# Reading a Mixed Surface: A Nanobody against a DUF2470 Domain

Our target was a DUF2470 domain-containing protein from Actinomycetota; DUF stands for "domain of unknown function". The site posed a mixed chemical problem. Small aliphatic residues, A23, L26, V27 and V90, offered a greasy surface with little to grip. Close by ran a loop, P36, D37, A38 and E39, that carried acidic side chains and exposed backbone. A binder had to satisfy both characters at once.

Everything you will hear about structure and binding was computed from modelled complexes of the two proteins, not measured at the bench.

The target sequence: MSNPFAPEVIEAITHHMNTDHIADTLVICQGAGGRPDAEDARMTGFDATGADFAVTAAGVESAVRIAWARPLSERAEVRPEIVRLYKSSVGE

The binder was a nanobody, which meets its target mainly through three loops, CDR1, CDR2 and CDR3. Its residues are numbered straight along the chain, not by an antibody scheme.

The starting nanobody: DVQLQASGGGSVQAGGSLRLSCVASQNLSRFLTVGWYRQVPGSQRERVALIFRTTPSYAGSVEGRFTISRDNAKNSIYLQMNNLKPEDSAVYYCRASYGRNYWGQGTQVTVSS

Computed backbone of the complex, before any changes:
């Protein structure tokens, strides 16, 4: 099944994360992403089953994928899932 | 923003110990990640130890010999280095992070045989 989200939706949300939520994105990758060694992170996209991130540690960039709790199909579902990942990463 | 000041480096013979300190200019408790890194000239900076939230982790080459700790009340990050080896010689940098990295200026550790 192809990605249910339009490219402009993916771009808008990733841009928002990478400009207004840089700190949260790194924390998500450190916690839920299993990369506590991460020094930098950005969101690179998402689809129905999860979000993709680029993580930098010690000058090396690598991909990290984090699954949503359930498949998503609507833009309005994405923010609650990002919030859930953040809260689990900080231990809330 | 926060300034980090690292100290405690020096020269020591193999088998010796040093304790590094890193003092933040304010409010260390805001940072979920603190760490120590080291760099030898001509090489990339490498992770030595970090604490994410309350969980420390270590590079394999130092595990069992080094201990990272933090004291938020003193705005300080520490690295206790025991059983030092010549290959531990490097400039050591402290790090504090919450979405943005803050780095200390470094403190030199030199371990002679």

In the starting model, the binder's L32 lay against the target's V27, L50 against P36 and D37, and F52 against Q30, G31 and P36. The side chains of R53, R95 and N101 hydrogen-bonded to the backbone of the target's S89, A38 and E39, while Y98 hydrogen-bonded to Y86.

## CDR3, between L26 and E39

We began in CDR3 with S97->T. This mutant was inferior by the score, and the starting design was kept. S97 had made only light contact with the target's L26, and the model gave no reliable placement for T97. Threonine's extra bulk may have been unwelcome, but such a slight contact cannot settle the matter.

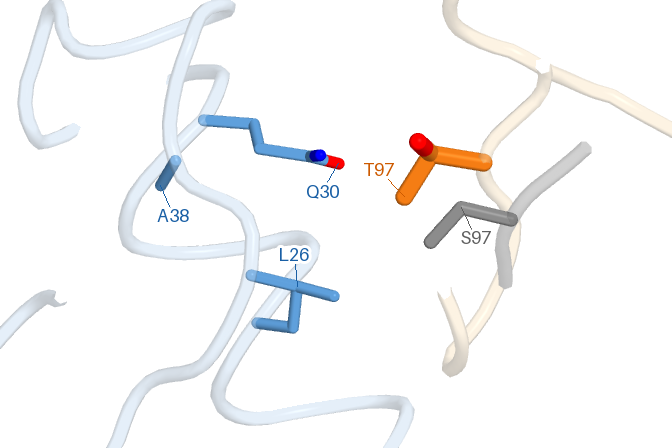
The S97->T mutation, with the old side chain in gray, the new one in orange and the target's L26, Q30 and A38 in blue. Throughout, dashed lines are the polar contacts of just the one model drawn; the description keeps to bonds found in a majority of the models.

Next came R95->K, also in CDR3. It was predicted to improve binding, and K95 was carried forward. The contacts do not explain why: R95 had hydrogen-bonded to the backbone of the target's A38, whereas K95 only brushed A38 and E39. What the two side chains share is a positive charge, plausibly an asset beside acidic residues.

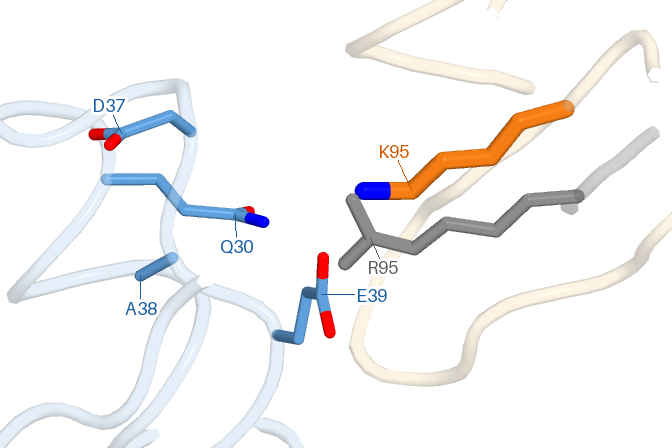
The R95->K mutation, drawn with the target's Q30, D37, A38 and E39.

The third mutant carried G99->S. By the model it was far less likely to bind, so the best design so far stood. G99 had sat lightly against the target's A23, L26 and V27, and S99 could not be placed with confidence. Glycine has no side chain, so even a small one may have been too much here.

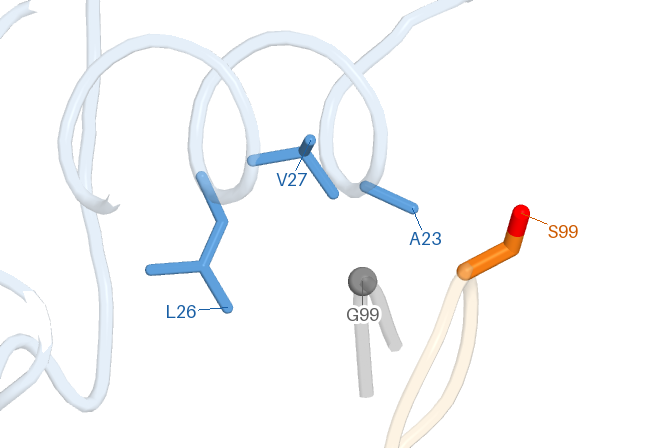
The G99->S mutation, drawn with the target's A23, L26 and V27.

## CDR1 and CDR2, around Q30, P36 and V90

We moved to CDR1 with T33->M. This mutant ranked higher, and M33 joined K95 in the best design so far. Both the old and the new residue touched the target's Q30 and P36 only lightly, so the contact pattern offers no clear reason. Methionine's larger, greasier side chain may simply have suited P36 better.

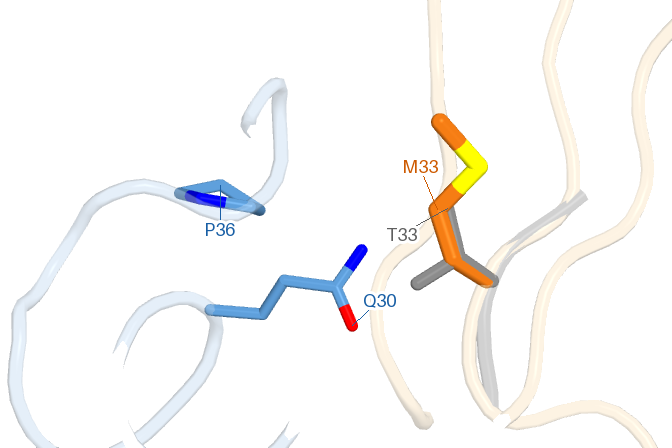
The T33->M mutation, drawn with the target's Q30 and P36.

In CDR2, the mutation was F52->P. It was predicted to impair binding severely, and F52 stayed. That phenylalanine had rested against the target's Q30, G31 and P36, while P52 had no dependable position in the model. Proline is smaller and not aromatic, so the likely loss was the broad, flat surface that had covered those residues.

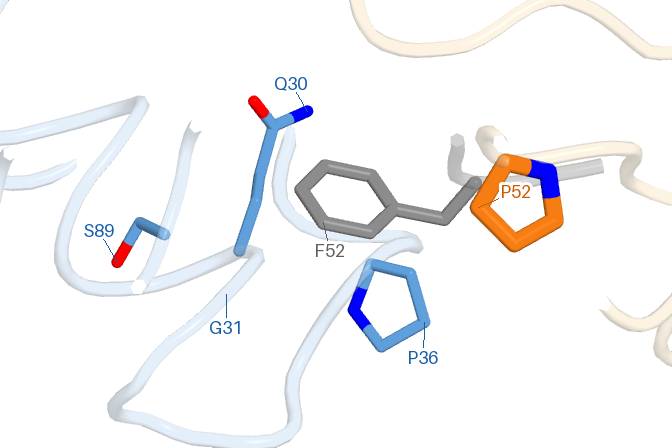
The F52->P mutation, with the variant laid onto the earlier design's pose and the target's Q30, G31, P36 and S89 drawn.

The following mutant joined CDR1 to CDR3: L32->Y/S97->G. It ranked far lower than the best design so far and was dropped. L32 had nestled against the target's V27 and V90, and S97 had lightly met L26 and Q30; neither replacement was placed reliably. Tyrosine's polar, bulkier ring may have fitted the aliphatic pair poorly, but with two mutations made together, the blame cannot be assigned.

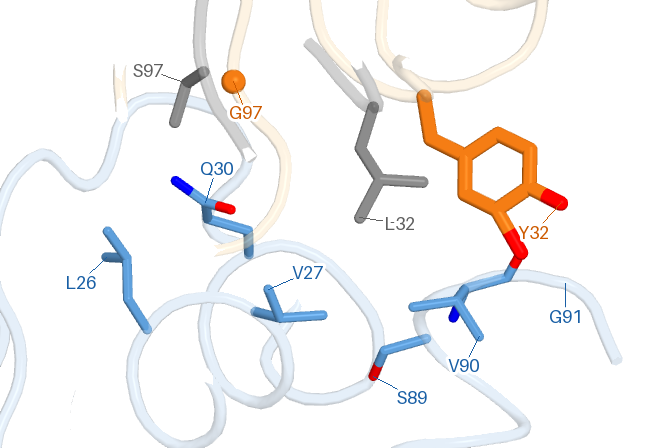
The L32->Y/S97->G mutant, drawn with the target's L26, V27, Q30, S89, V90 and G91.

Two neighbours in CDR2 then changed together, F52->R/R53->Y. The pair was much inferior by the score, and both original residues were retained. F52 had covered Q30, G31 and P36 on the target; the side chain of R53 had hydrogen-bonded to the backbone of S88 and S89 and leaned on V90. The model supported no firm position for either newcomer. An aromatic surface and a positive charge had each left its place, and this mutant could not say which mattered more.

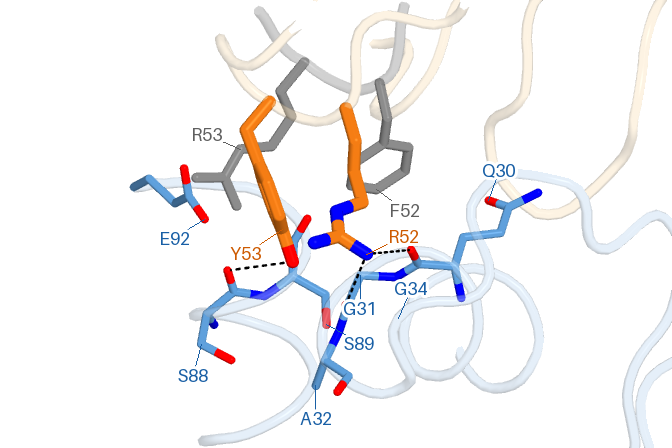
The F52->R/R53->Y mutant, drawn with the target's Q30, G31, A32, G34, S88, S89 and E92.

R53->Y returned with a different partner, R100->T in CDR3. This mutant, too, was predicted to bind far less well, and the best design so far was unchanged. R53 had the same bonds to the S88 and S89 backbone and the same contact with V90 to lose, while R100 had only skimmed the target's L26. The larger stake seemed to lie at position 53, though the pairing left that unproven.

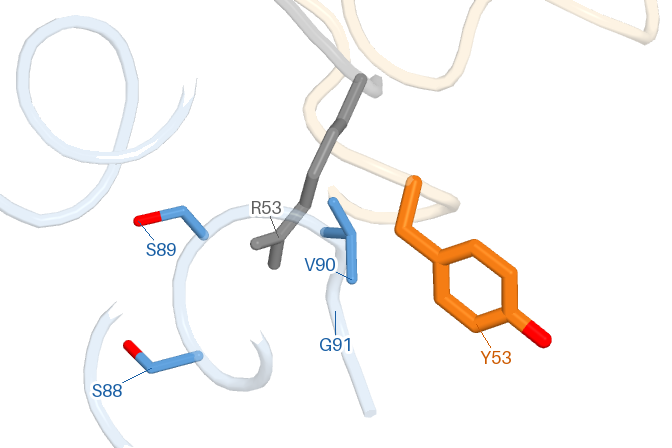
The R53->Y mutation, from the mutant that also carried R100->T, drawn with the target's S88, S89, V90 and G91.

## Position 95 by the acidic loop, position 53 by the serines

Another double mutant combined F31->M in CDR1 with K95->R in CDR3. It ranked far higher, and both mutations were carried forward. Neither F31 nor M31 held a steady contact with the target. At position 95, the light touches of K95 on D37, A38 and E39 gave way to side-chain hydrogen bonds from R95 to the backbone of D37 and A38, along with close contact with E39. Arginine can form several hydrogen bonds at once, which may have helped, but the share owed to F31->M is unknown. Arginine had also ranked below lysine in the starting design, so its value here may depend on the surrounding residues.

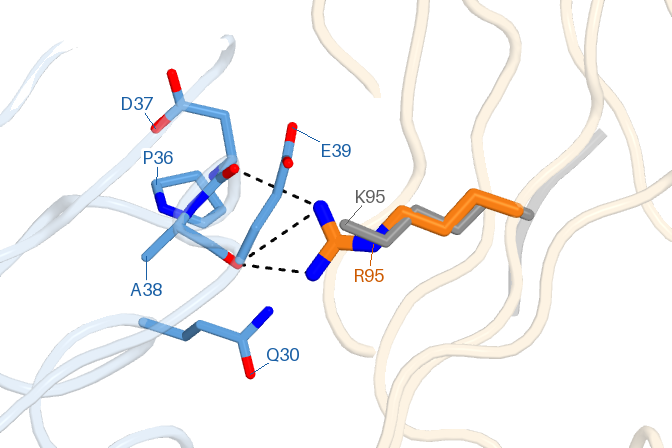
The K95->R mutation, from the mutant that also carried F31->M, drawn with the target's Q30, P36, D37, A38 and E39.

R53->Y was now made alone. It was predicted to impair binding badly, and R53 stayed. In the best design so far, R53 had hydrogen-bonded to the backbone of the target's S88 and rested on V90; Y53 had no trustworthy placement. Tyrosine lacks arginine's charge and its long, flexible reach, a plausible reason for the loss. This single mutation was damaging enough to account for much of the trouble in the two earlier pairs.

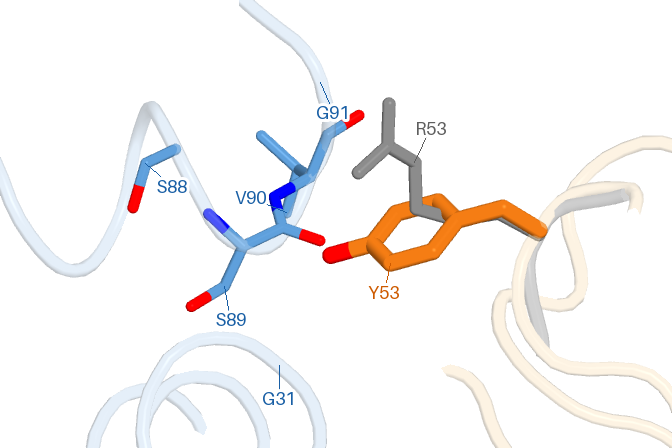
The R53->Y mutation made alone, with the variant laid onto the earlier design's pose and the target's G31, S88, S89, V90 and G91 drawn.

At position 95, R95->A followed. By the model, this mutant was far less likely to bind, and the arginine was kept. R95 had bonded to the backbone of the target's D37 and A38 and lain along E39. Alanine, whose position was not reliably modelled, has neither the charge nor the length to replace those contacts, which probably explains the drop.

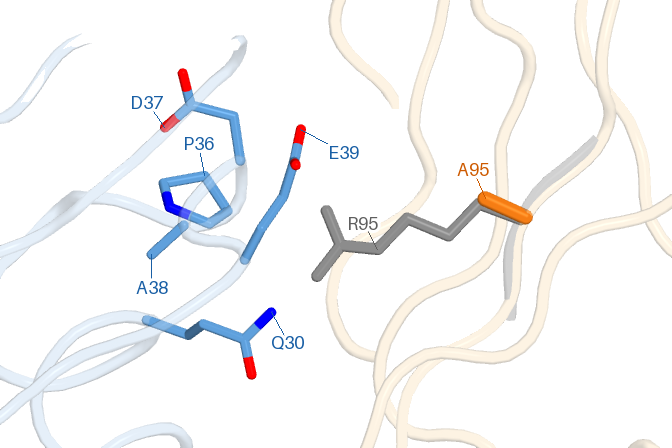
The R95->A mutation, with the variant laid onto the earlier design's pose and the target's Q30, P36, D37, A38 and E39 drawn.

## CDR3, from A23 to the acidic loop

G99->M put a long side chain where there had been none. It ranked far lower, and G99 remained. M99 did gain a firm contact with the target's A23, where glycine had only grazed A23, L26 and V27. Elsewhere, however, R53 lost its contact with V90. The added bulk may have disturbed the fit, at a cost greater than one new greasy contact could repay.

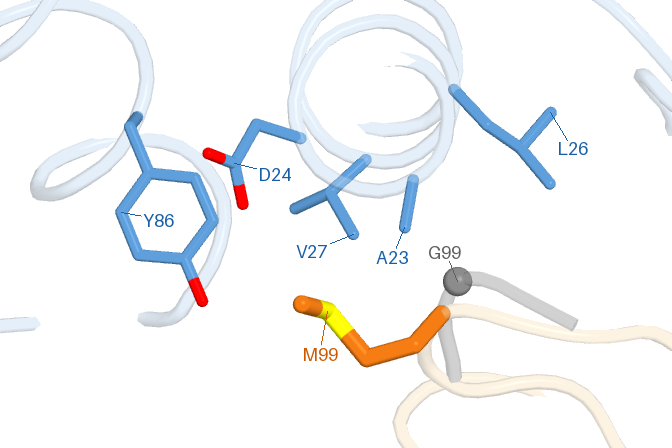
The G99->M mutation, drawn with the target's A23, D24, L26, V27 and Y86.

A CDR3 pair came next, R95->M/S97->K. It was predicted to bind much more weakly, and the best design so far held. R95 had its bonds to the D37 and A38 backbone and its contact with E39; S97 had lightly touched L26 and Q30. Neither new side chain was placed with confidence. Methionine has length but no charge, which may have hurt beside the acidic loop, though S97->K could have contributed.

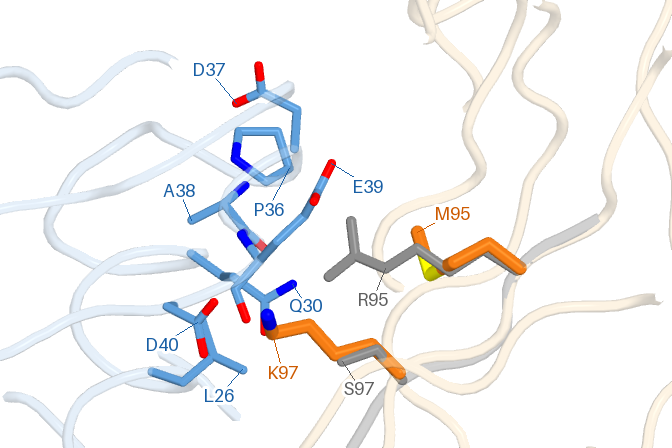
The R95->M/S97->K mutant, with the variant laid onto the earlier design's pose and the target's L26, Q30, P36, D37, A38, E39 and D40 drawn.

R95->I tested a branched, greasy side chain at the same position. This mutant was inferior by the score, plainly but less drastically than the alanine one, and it was not adopted. I95 kept no lasting contact with the target, so the bonds to D37 and A38 and the contact with E39 were all gone. An uncharged side chain that cannot hydrogen-bond seemed a poor substitute.

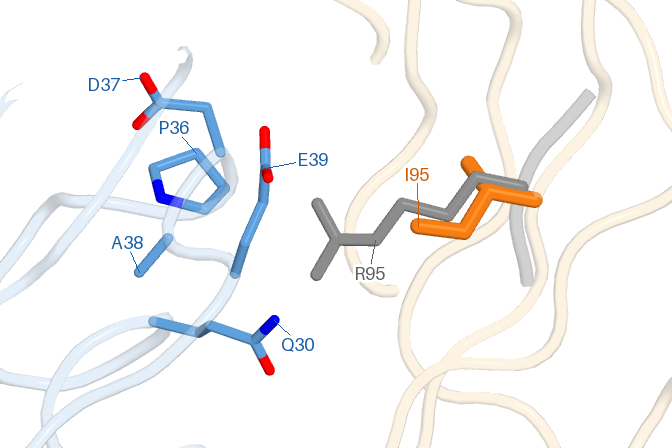
The R95->I mutation, drawn with the target's Q30, P36, D37, A38 and E39.

## CDR2 and CDR3, across the whole site

F52->R was now made without a partner. It ranked far below the best design so far, and F52 stayed. The contacts with the target's Q30, G31 and P36 were no longer supported, and R52 had no dependable placement. Arginine is long, but it is charged and not aromatic, so it probably could not supply the same greasy cover. This mutation, too, was harmful without help from R53->Y.

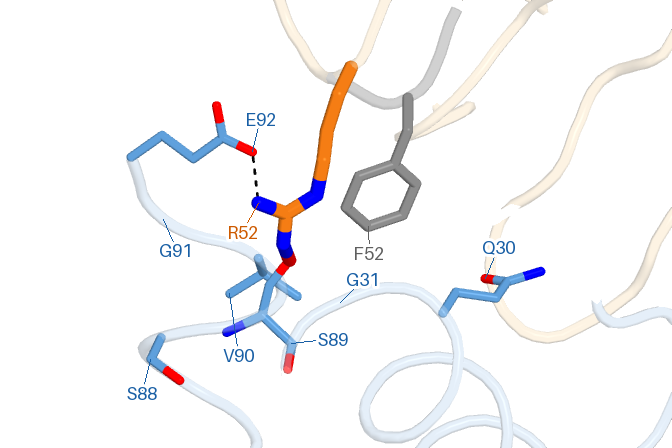
The F52->R mutation made alone, drawn with the target's Q30, G31, S88, S89, V90, G91 and E92.

At position 99, the mutation was G99->I. It was predicted to impair binding greatly, so glycine was retained. Like M99, I99 gained a solid contact with the target's A23. Small and polar or large and greasy, every side chain modelled here had scored far worse, which again suggests that space was the issue.

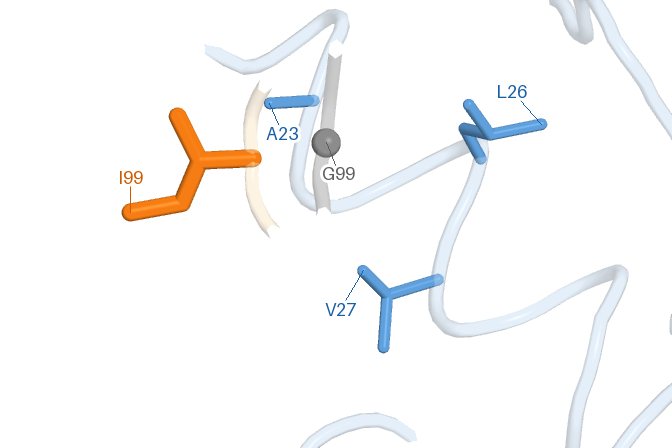
The G99->I mutation, drawn with the target's A23, L26 and V27.

Y98->N changed the neighbouring residue. The mutant ranked about level with the best design so far and was not carried forward. That is surprising from the contacts: Y98 had lain against the target's V27 and V90 and hydrogen-bonded to Y86, while N98 only grazed V27. The contacts do not explain why so little was lost.

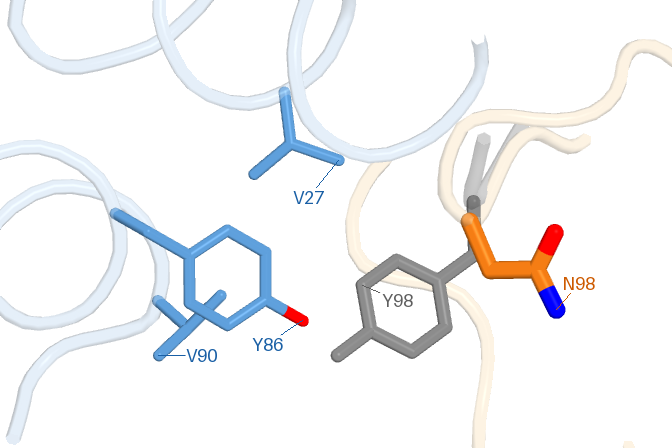
The Y98->N mutation, drawn with the target's V27, Y86 and V90.

In CDR2, L50->R set a positive charge facing the target's acidic D37. By the model, it was far less likely to bind, and L50 stayed. R50 did form a salt bridge with D37 and kept its contact with P36, and S97 gained a hydrogen bond to Q30. Yet R95 lost its contact with E39, and Y98 its contact with V27. The new charge pair may not have repaid the loss of a compact, greasy side chain and the changes around it.

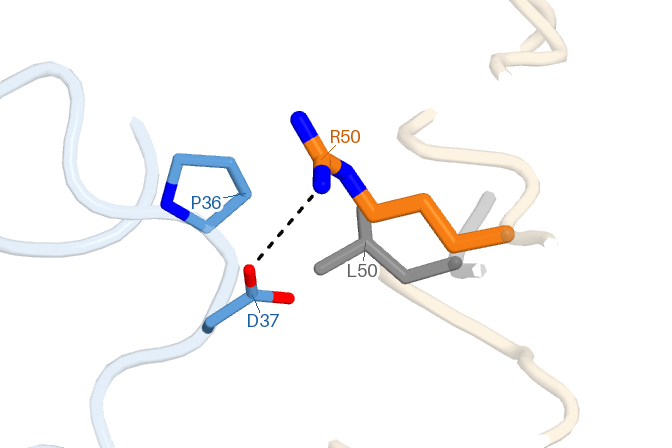
The L50->R mutation, drawn with the target's P36 and D37.

F52->N was the last mutant. It was predicted to be far inferior, and the best design so far stood. N52 could not be placed reliably where F52 had covered the target's Q30, G31 and P36. Asparagine is small and polar, so once more the aromatic surface was probably what was missed.

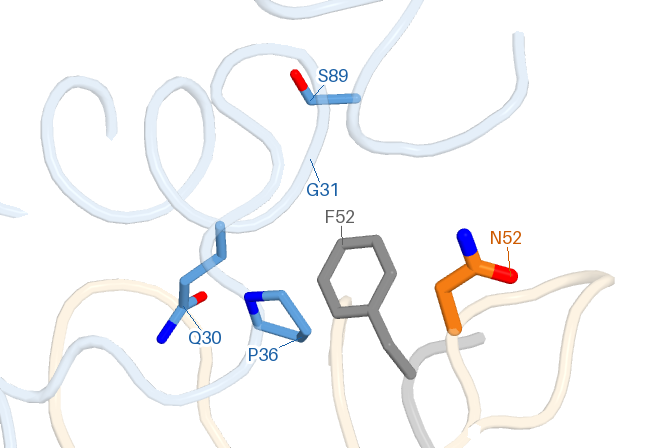
The F52->N mutation, drawn with the target's Q30, G31, P36 and S89.

The overall best was therefore the mutant that brought in F31->M/K95->R on top of T33->M. Since position 95 had returned to arginine, it differed from the starting nanobody only by M31 and M33, and it was predicted to bind far better.

The final nanobody: DVQLQASGGGSVQAGGSLRLSCVASQNLSRMLMVGWYRQVPGSQRERVALIFRTTPSYAGSVEGRFTISRDNAKNSIYLQMNNLKPEDSAVYYCRASYGRNYWGQGTQVTVSS

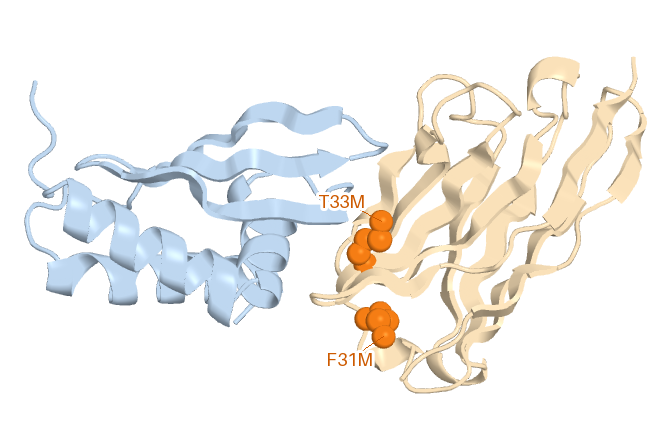
The whole final complex, with the target in pale blue, the binder in pale orange and the side chains that differ from the start as orange spheres.

## What this target wants from a binder

The predictions favor a greasy, aromatic residue at position 52, over the target's Q30, G31 and P36; proline, arginine and asparagine all fell far short. At position 50, they favor leucine against P36 and D37 over arginine, even though arginine gained a salt bridge.

At position 53, arginine, reaching the S88 backbone and V90, was strongly preferred to tyrosine, the only alternative modelled. Position 95 appears to want a long, positively charged side chain beside D37, A38 and E39. Alanine and isoleucine scored worse, as did methionine alongside a second mutation. The choice between lysine and arginine seems to depend on the rest of the design.

Position 99 is best left as glycine, since serine, methionine and isoleucine were all predicted to be very costly. L32 suits the aliphatic V27 and V90, but the case against tyrosine there is clouded by its partner mutation. Serine at 97 was preferred to threonine, while glycine and lysine were modelled only in combination. Position 98 looked tolerant, at least of asparagine.

Methionine at 33 was favored, and methionine at 31 came in with a large predicted gain that it shared with K95->R. The broader lesson is to match greasy with greasy, keep positive charge where it reaches the acidic loop and its backbone, and not assume that a new contact will pay for a disturbed fit.